The target was a cytochrome b5 heme-binding domain-containing protein from Chlamydomonas.

Target sequence: MTSPKTFTREEVAKHNTAADCWIVINRNGQRRVFDVSNYLQFHPGGARIILEGAGTDMTQQFYSVRHGAAALRSLDRYFIGLLEQPRGPDGFWGCLSTWFRGR

Starting minibinder sequence: NQHYKSLEDALIANNEIQEKFEKLEKKIIPLGGRLMYEVKVKGKKVSKKEVRMLRRMVRKAKRMKRKIKRMQRMIKRMEQ

This is the structural model for those sequences.
Amino acid sequence: MTSPKTFTREEVAKHNTAADCWIVINRNGQRRVFDVSNYLQFHPGGARIILEGAGTDMTQQFYSVRHGAAALRSLDRYFIGLLEQPRGPDGFWGCLSTWFRGR
Amino acid sequence: NQHYKSLEDALIANNEIQEKFEKLEKKIIPLGGRLMYEVKVKGKKVSKKEVRMLRRMVRKAKRMKRKIKRMQRMIKRMEQ
């Protein structure tokens, strides 16, 4: 019943200011959305590096620096949902596979 | 085929191929949906050229999905 909320890339992109800052990071193969608005001024590497990627996927930037376990747990506190994956209608891929077999 | 020097490098690479896979999906879904709708609902014949293009994209997407799964297993082992 309680699934994580999903957000489109367009929705995430709107949150690109210091007062309203969302980022996407791939955690364990899953693109996750984090609202880090209330974290920026406490980030040891400074707010600018996060703001440069605000509203976007910062996976590469995040993993280019080795973060300790405490930093990872801190990030998880700002999790608000998942990045929506394009899927098409229910059963689309099954229908497509069957369609190709008939051709 | 690629050996990753660190867990972080593997996660970056996994994210990149997932993004490429999603871009390809965004091309496949509308084309596949339209062609199936035109045949099944409207009874129209569809271009052989478009069917071949869709088939090529679907094969590519399947290869990428297999690679993503292999990378995920490698990431899991590296985390142990």
């Amino acid at each position: 019943m309680t699934s994580p909320k999903t957000f489109t890339r367009e929705e995430v992109a709107k949150h690109n200011t210091a007062a309203d800052c969302w980022i996407v990071i791939n955690r364990n193969g899953q693109r996750r959305v984090f609202d880090v608005s209330n974290y920026l001024q406490f980030h040891p590497g400074g707010a600018r590096i996060i703001l440069e990627g605000a509203g976007t996927d910062m996976t590469q930037q995040f993993y280019s620096v080795r973060h300790g376990a405490a930093a990872l747990r801190s990030l998880d506190r700002y999790f608000i949902g998942l990045l929506e994956q394009p899927r098409g209608p229910d059963g689309f891929w099954g229908c497509l596979s069957t369609w190709f077999r008939g051709r | 085929n690629q050996h990753y020097k660190s867990l972080e490098d593997a996660l970056i690479a996994n994210n990149e191929i997932q993004e490429k896979f999603e871009k390809l999906e965004k091309k496949i879904i509308p084309l596949g949906g339209r062609l199936m709708y035109e045949v099944k609902v409207k009874g129209k014949k569809v271009s052989k050229k478009e069917v071949r293009m869709l088939r090529r994209m679907v094969r590519k997407a399947k290869r990428m999905k297999r690679k993503i799964k292999r990378m995920q297993r490698m990431i899991k082992r590296m985390e142990q």

All structures and binding effects described here were computed, not measured.

## Design 1

The binder's Ile28, which lay against target Phe92 and Trp93, was changed to Val. The binder was predicted to bind about as tightly, and the starting design remained the parent. Val28 kept only the Trp93 contact, suggesting some tolerance for a shorter hydrophobic side chain.

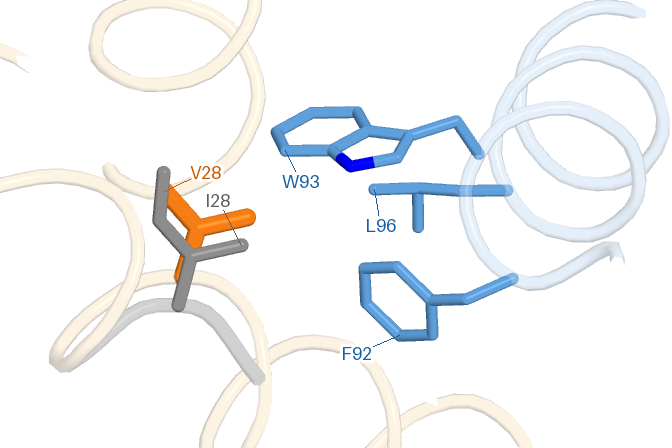
Ile28 to Val near target Phe92, Trp93 and Leu96, with the old side chain gray, the new one orange and target residues blue. Only one of the repeated predictions is pictured each time, with dashes for its possible hydrogen bonds; the text follows the consensus of the predictions, so the two can differ.

## Design 2

The replacements were Asn15 to Tyr and Glu22 to Pro. Asn15 had hydrogen-bonded to target Asn26, Asp57 and Thr59, and Glu22 had formed salt bridges with target Arg9 and Arg31. The pair rendered the binder less sticky in the prediction and was dropped. No reliable binding arrangement emerged; Tyr may have crowded a polar site, or Pro may have distorted the first helix.

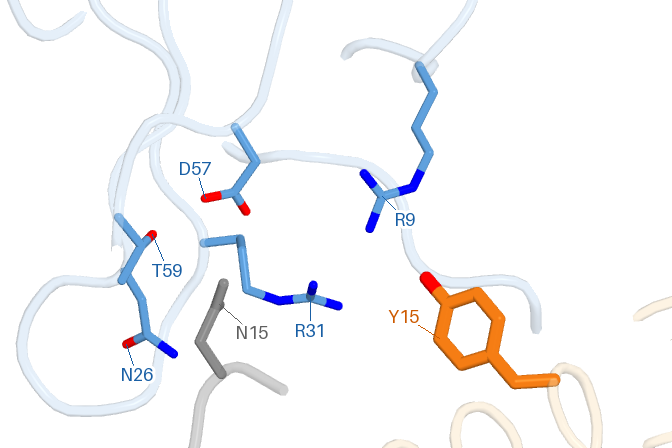
Asn15 to Tyr, overlaid on the parent's pose, near target Asn26, Arg31, Asp57 and Thr59.

## Design 3

This design combined Glu19 to Arg, Ile29 to Thr, Gln72 to Ser and Glu79 to Val. Glu19 had sat near the like-charged target Asp57, and Ile29 against target Arg87, Gly88 and Phe92; the other two had grazed the target. Predicted binding was worse, and the parent was kept. The complex could not be modelled confidently, though reduced hydrophobic surface at binder position 29 was one possible cause.

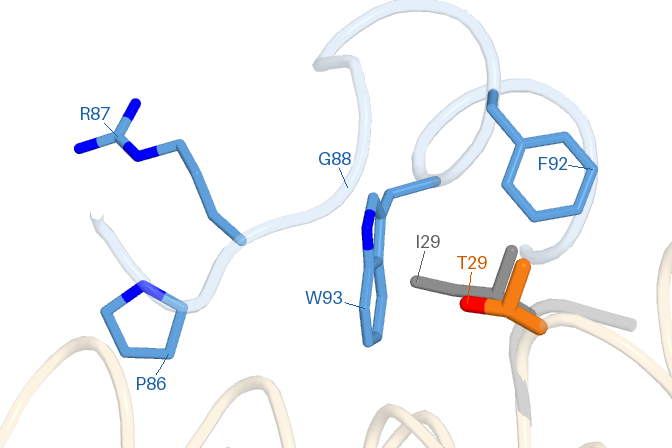
Ile29 to Thr near target Arg87, Gly88 and Phe92.

## Design 4

The binder's hydrogen-bonding Asn15 became Asp, and Leu35, which rested on target Trp99, became Ala. The replacements were predicted to disfavor complex formation and were discarded. The binder's placement was uncertain, but Asp15 may have been repelled by target Asp57, and Ala35 may have been too short to reach Trp99.

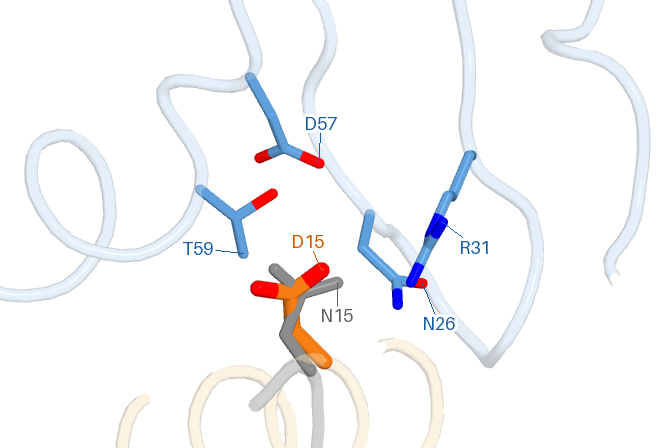
Asn15 to Asp near target Asn26, Arg31, Asp57 and Thr59.

## Design 5

The replacements were Ile29 to Tyr and Gly33 to Met. Ile29 had contacted target Arg87, Gly88 and Phe92, while Gly33 had only brushed Phe92. Computed binding was tighter, and this design became the parent. Tyr29 kept the old contacts and added target Trp93, and Met33 settled against target Pro89 and Phe92. The larger side chains probably covered this hydrophobic patch more fully.

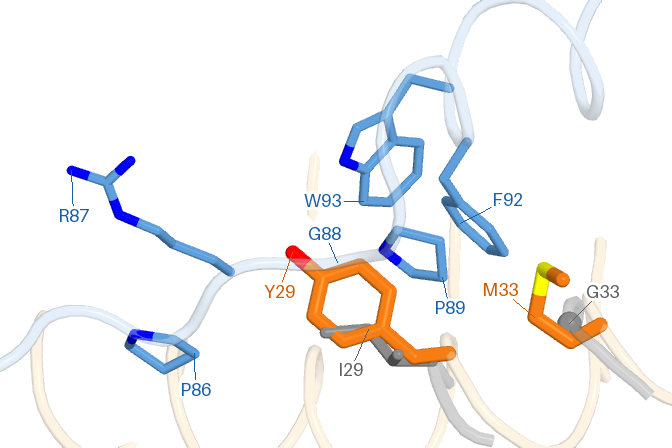
Ile29 to Tyr and Gly33 to Met near target Pro89, Phe92 and Trp93.

## Design 6

The binder's Leu11 and Val39 both became Glu. Leu11 had lain against target Asn28 and Tyr63, and Val39 had grazed target Trp99 and Arg103. The predicted hold on the target was tighter, and both were carried forward. Glu11 formed a salt bridge with target Arg27 and hydrogen bonds to Tyr63 and the Asn28 backbone. Glu39 paired with Arg103 and hydrogen-bonded to Trp99. Each acid thus met an arginine, which plausibly explained the gain.

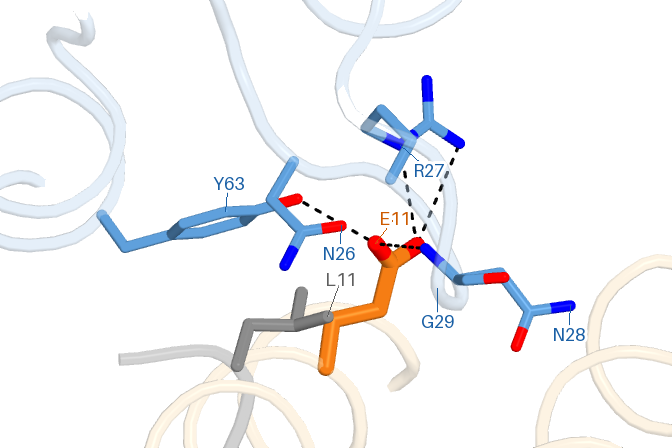
Leu11 to Glu near target Arg27, Asn28 and Tyr63.

## Design 7

This design combined Asn14 to Thr, Phe21 to Arg, Pro30 to Lys and Lys76 to Glu. Of the old residues, only Lys76 had touched the target, lightly, at Asn28. The binder appeared to bind more tightly in the model, and all four were retained. Glu76 hydrogen-bonded to target Asn28, while the others made little or no contact. That bond, or removing a proline from the helix, may have helped.

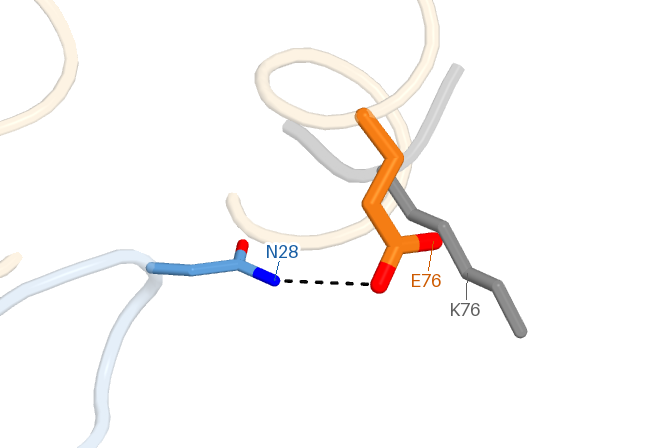
Lys76 to Glu near target Asn28.

## Design 8

The replacements were Tyr29 to Asp, Glu39 to Leu, Val46 to Ala and Arg55 to Lys. Tyr29 had covered the target's Phe92 patch, Glu39 had engaged target Trp99 and Arg103, Val46 Trp99, and Arg55 target Phe100. The modelled binder was far less sticky, and the parent stood. Asp29 and Lys55 made no lasting contact, Leu39 lost the polar bonds, and Ala46 left Trp99. These losses probably compounded.

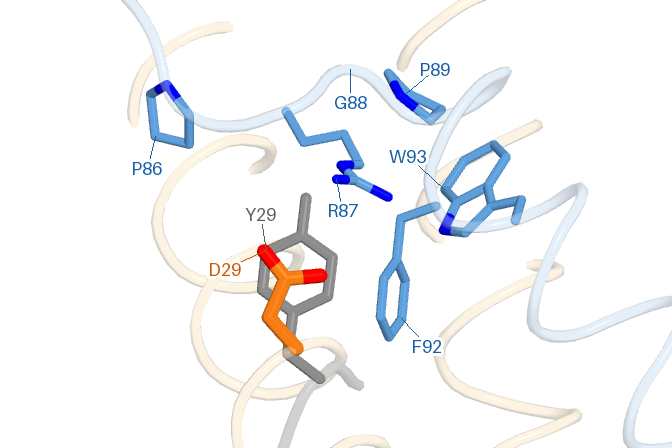
Tyr29 to Asp near target Pro89, Phe92 and Trp93.

## Design 9

The binder's Glu22, paired with target Arg31, became Lys, and Tyr29, on target Gly88, Pro89, Phe92 and Trp93, became Phe. Much worse binding was predicted, and neither was kept. Lys22 lost the salt bridge, and Phe29 retained only Pro89 and Phe92. Charge reversal near an arginine was a likely cause, although its effect could not be separated from the loss of the tyrosine hydroxyl.

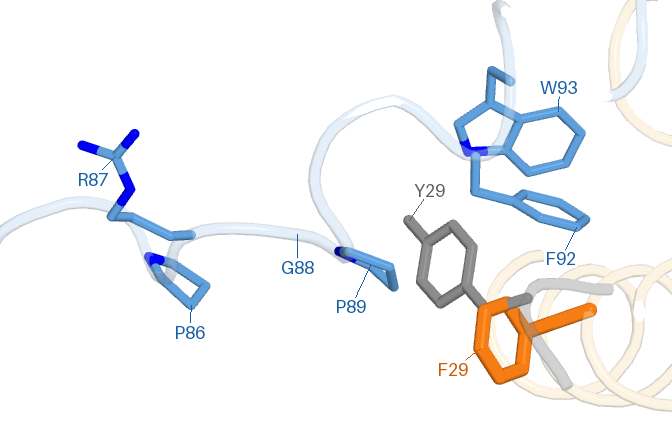
Tyr29 to Phe near target Gly88, Pro89, Phe92 and Trp93.

## Design 10

Ala61, in the binder's second helix and without steady target contact, was changed to His. The replacement was predicted to favor complex formation and entered the parent. His61 rested against target Trp93, probably because its ring spanned a gap that a methyl group could not.

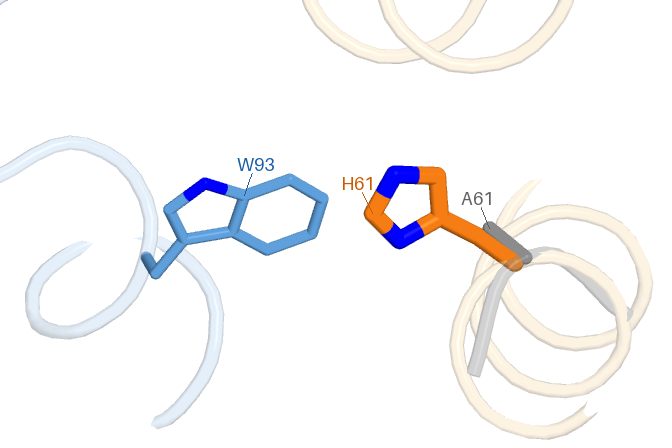
Ala61 to His near target Trp93.

## Design 11

This design combined Asp9 to Glu, Gln18 to Phe, Val51 to Ile and Val58 to Ala. On the target, Asp9 had paired with Arg66, Gln18 had hydrogen-bonded to the Gly29 backbone, Val51 had contacted Trp99, Phe100 and Arg103, and Val58 had touched Trp93. Computed binding was weaker, and the set was dropped. Both polar bonds disappeared, Ile51 lost Phe100, and Ala58 lost Trp93. Phe18's packing on target Gly29 and Arg31 apparently did not compensate.

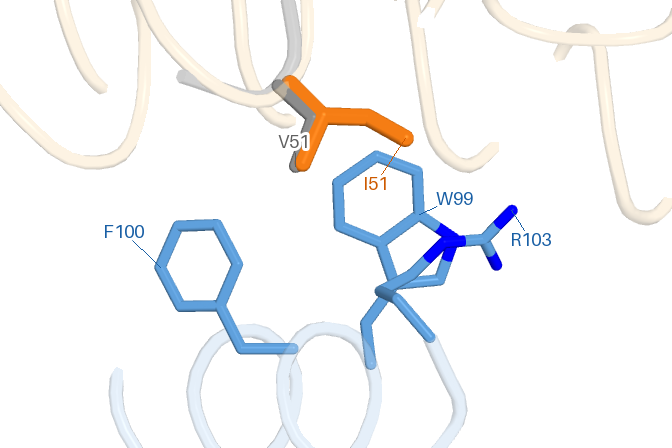
Val51 to Ile near target Trp99, Phe100 and Arg103.

## Design 12

The replacements were Leu7 to Ile, Gln18 to Asn, Ile28 to Gln and Glu39 to Ile. The old residues had contacted, respectively, target Ala69 and Leu72, Gly29, Phe92 and Trp93, and Trp99 and Arg103. The predicted hold was far looser, and the parent was kept. No dependable pose was obtained. A polar Gln28 against aromatic rings and the loss of charge at binder position 39 were possible causes.

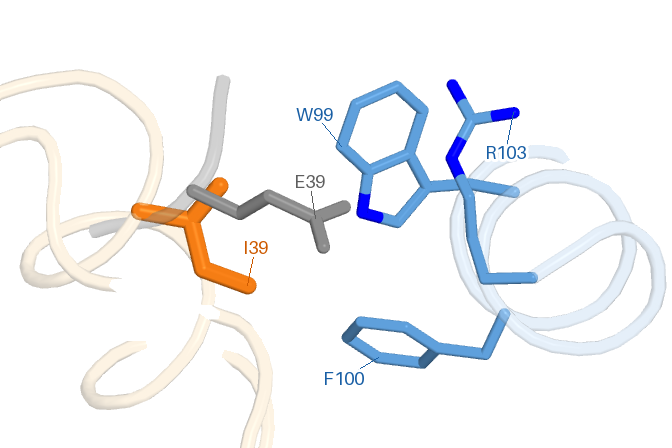
Glu39 to Ile near target Trp99, Phe100 and Arg103.

## Design 13

This design combined Glu11 to Leu, Thr14 to Leu, Ile28 to Val and Glu39 to Asp. Glu11 had bonded to target Arg27 and Asn28, Thr14 had grazed target Gly29, and the other two held the contacts just described. The binder was predicted to bind less tightly, and none was retained. Val28 and Asp39 preserved their contacts, and Leu14 packed against target Asn28 and Gly29. Leu11 lost the salt bridge and backbone hydrogen bond, making it the likeliest cause.

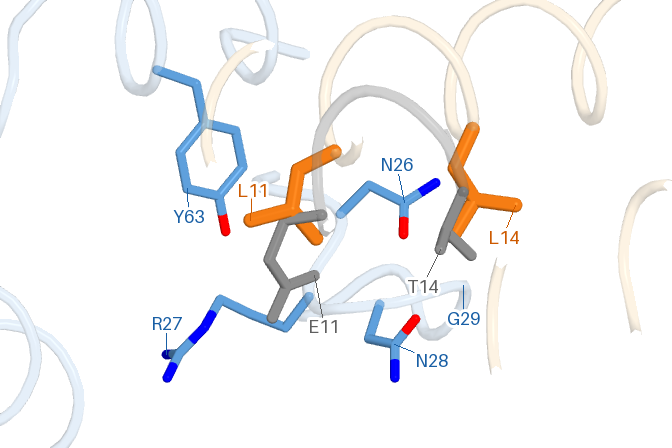
Glu11 to Leu and Thr14 to Leu near target Arg27, Asn28, Gly29 and Tyr63.

## Design 14

The binder's Lys20 became Ala and Arg63 became Lys; neither had steadily contacted the target. The modelled binder was about as sticky as the parent, which was kept. The new residues also stayed clear of the target, probably explaining the tolerance.

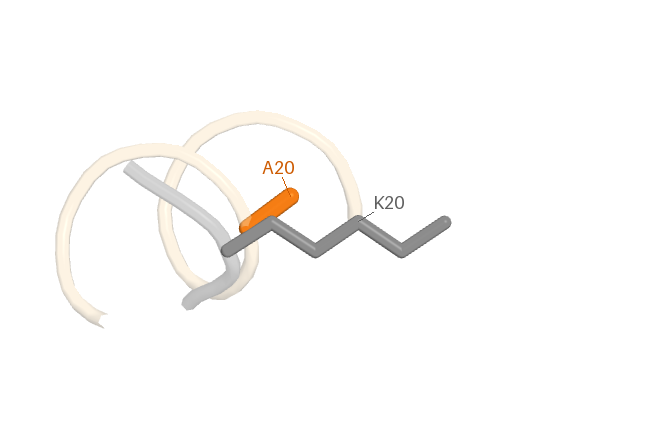
Lys20 to Ala, with no target residue near enough to draw.

## Design 15

The binder's Glu39, bonded to target Trp99 and Arg103, became Trp, and Lys40, which brushed Trp99, became Leu. Worse binding was predicted, and both were discarded. Trp39 still lay against Trp99 but lost the hydrogen bond and salt bridge, while Leu40 made no steady contact. Aromatic packing apparently could not substitute for those polar bonds.

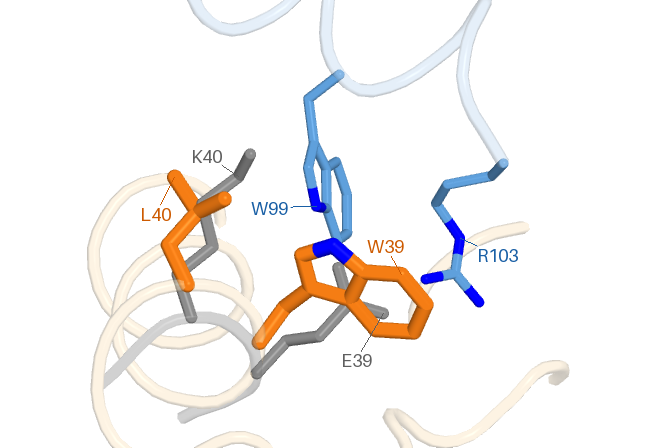
Glu39 to Trp and Lys40 to Leu near target Trp99 and Arg103.

## Design 16

The replacements were Thr14 to Ile, Val58 to Phe, Gln72 to Asp and Glu76 to Lys. Thr14 had grazed target Gly29, Val58 had touched target Trp93, and Gln72 and Glu76 had hydrogen-bonded to target Asn28. The set was predicted to strongly disfavor complex formation and was dropped. Ile14 packed on Gly29 and Phe58 additionally reached target Leu96 and Phe100, but both bonds to Asn28 vanished. The binder's Ile28 also lost target Phe92, so the bulky Phe58 may have displaced its neighbors.

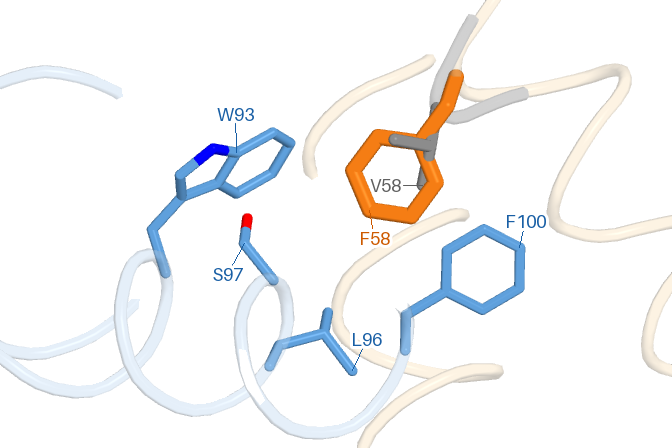
Val58 to Phe near target Trp93, Leu96 and Phe100.

## Final design and target preferences

Design 10 was the best overall, carrying the replacements from designs 5, 6, 7 and 10. Its interface was modelled confidently, and its predicted binding was far better than that of the starting design.

Final sequence: NQHYKSLEDAEIATNEIQEKREKLEKKIYKLGMRLMYEEKVKGKKVSKKEVRMLRRMVRKHKRMKRKIKRMQRMIERMEQ

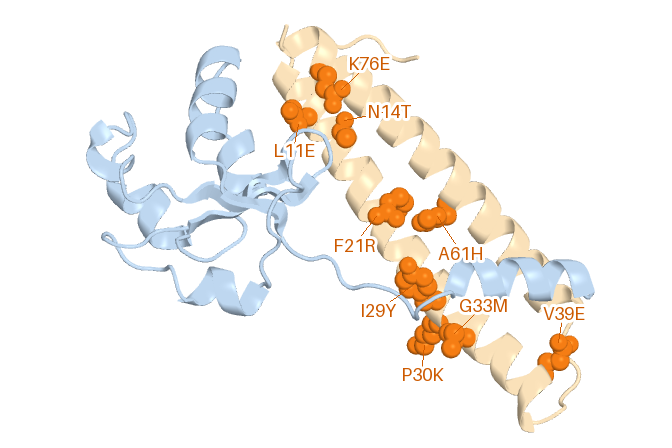
The final complex, with the target pale blue, the binder pale orange and side chains that differ from the start as orange spheres.

The predictions favored broad coverage of the target's aromatic surface at Phe92, Trp93, Trp99 and Phe100. The binder supplied it with hydrophobic residues at positions 28, 33, 35, 36, 46, 51, 54 and 58, together with Tyr29, Arg55 and His61. Only His61 produced a predicted gain in isolation.

Around this surface, the predictions favored acids at binder positions 9, 11, 22 and 39, facing target Arg66, Arg27, Arg31 and Arg103, respectively. They also favored keeping the small, neutral Asn15 beside target Asn26, and hydrogen-bonding Gln18, Gln72 and Glu76 at the target's Asn28–Gly29 loop.

Designs that traded those acids for hydrophobic or basic residues, or placed small polar side chains on the aromatic surface, had weaker predicted binding. Such changes appeared best avoided, although each was tested only alongside other replacements.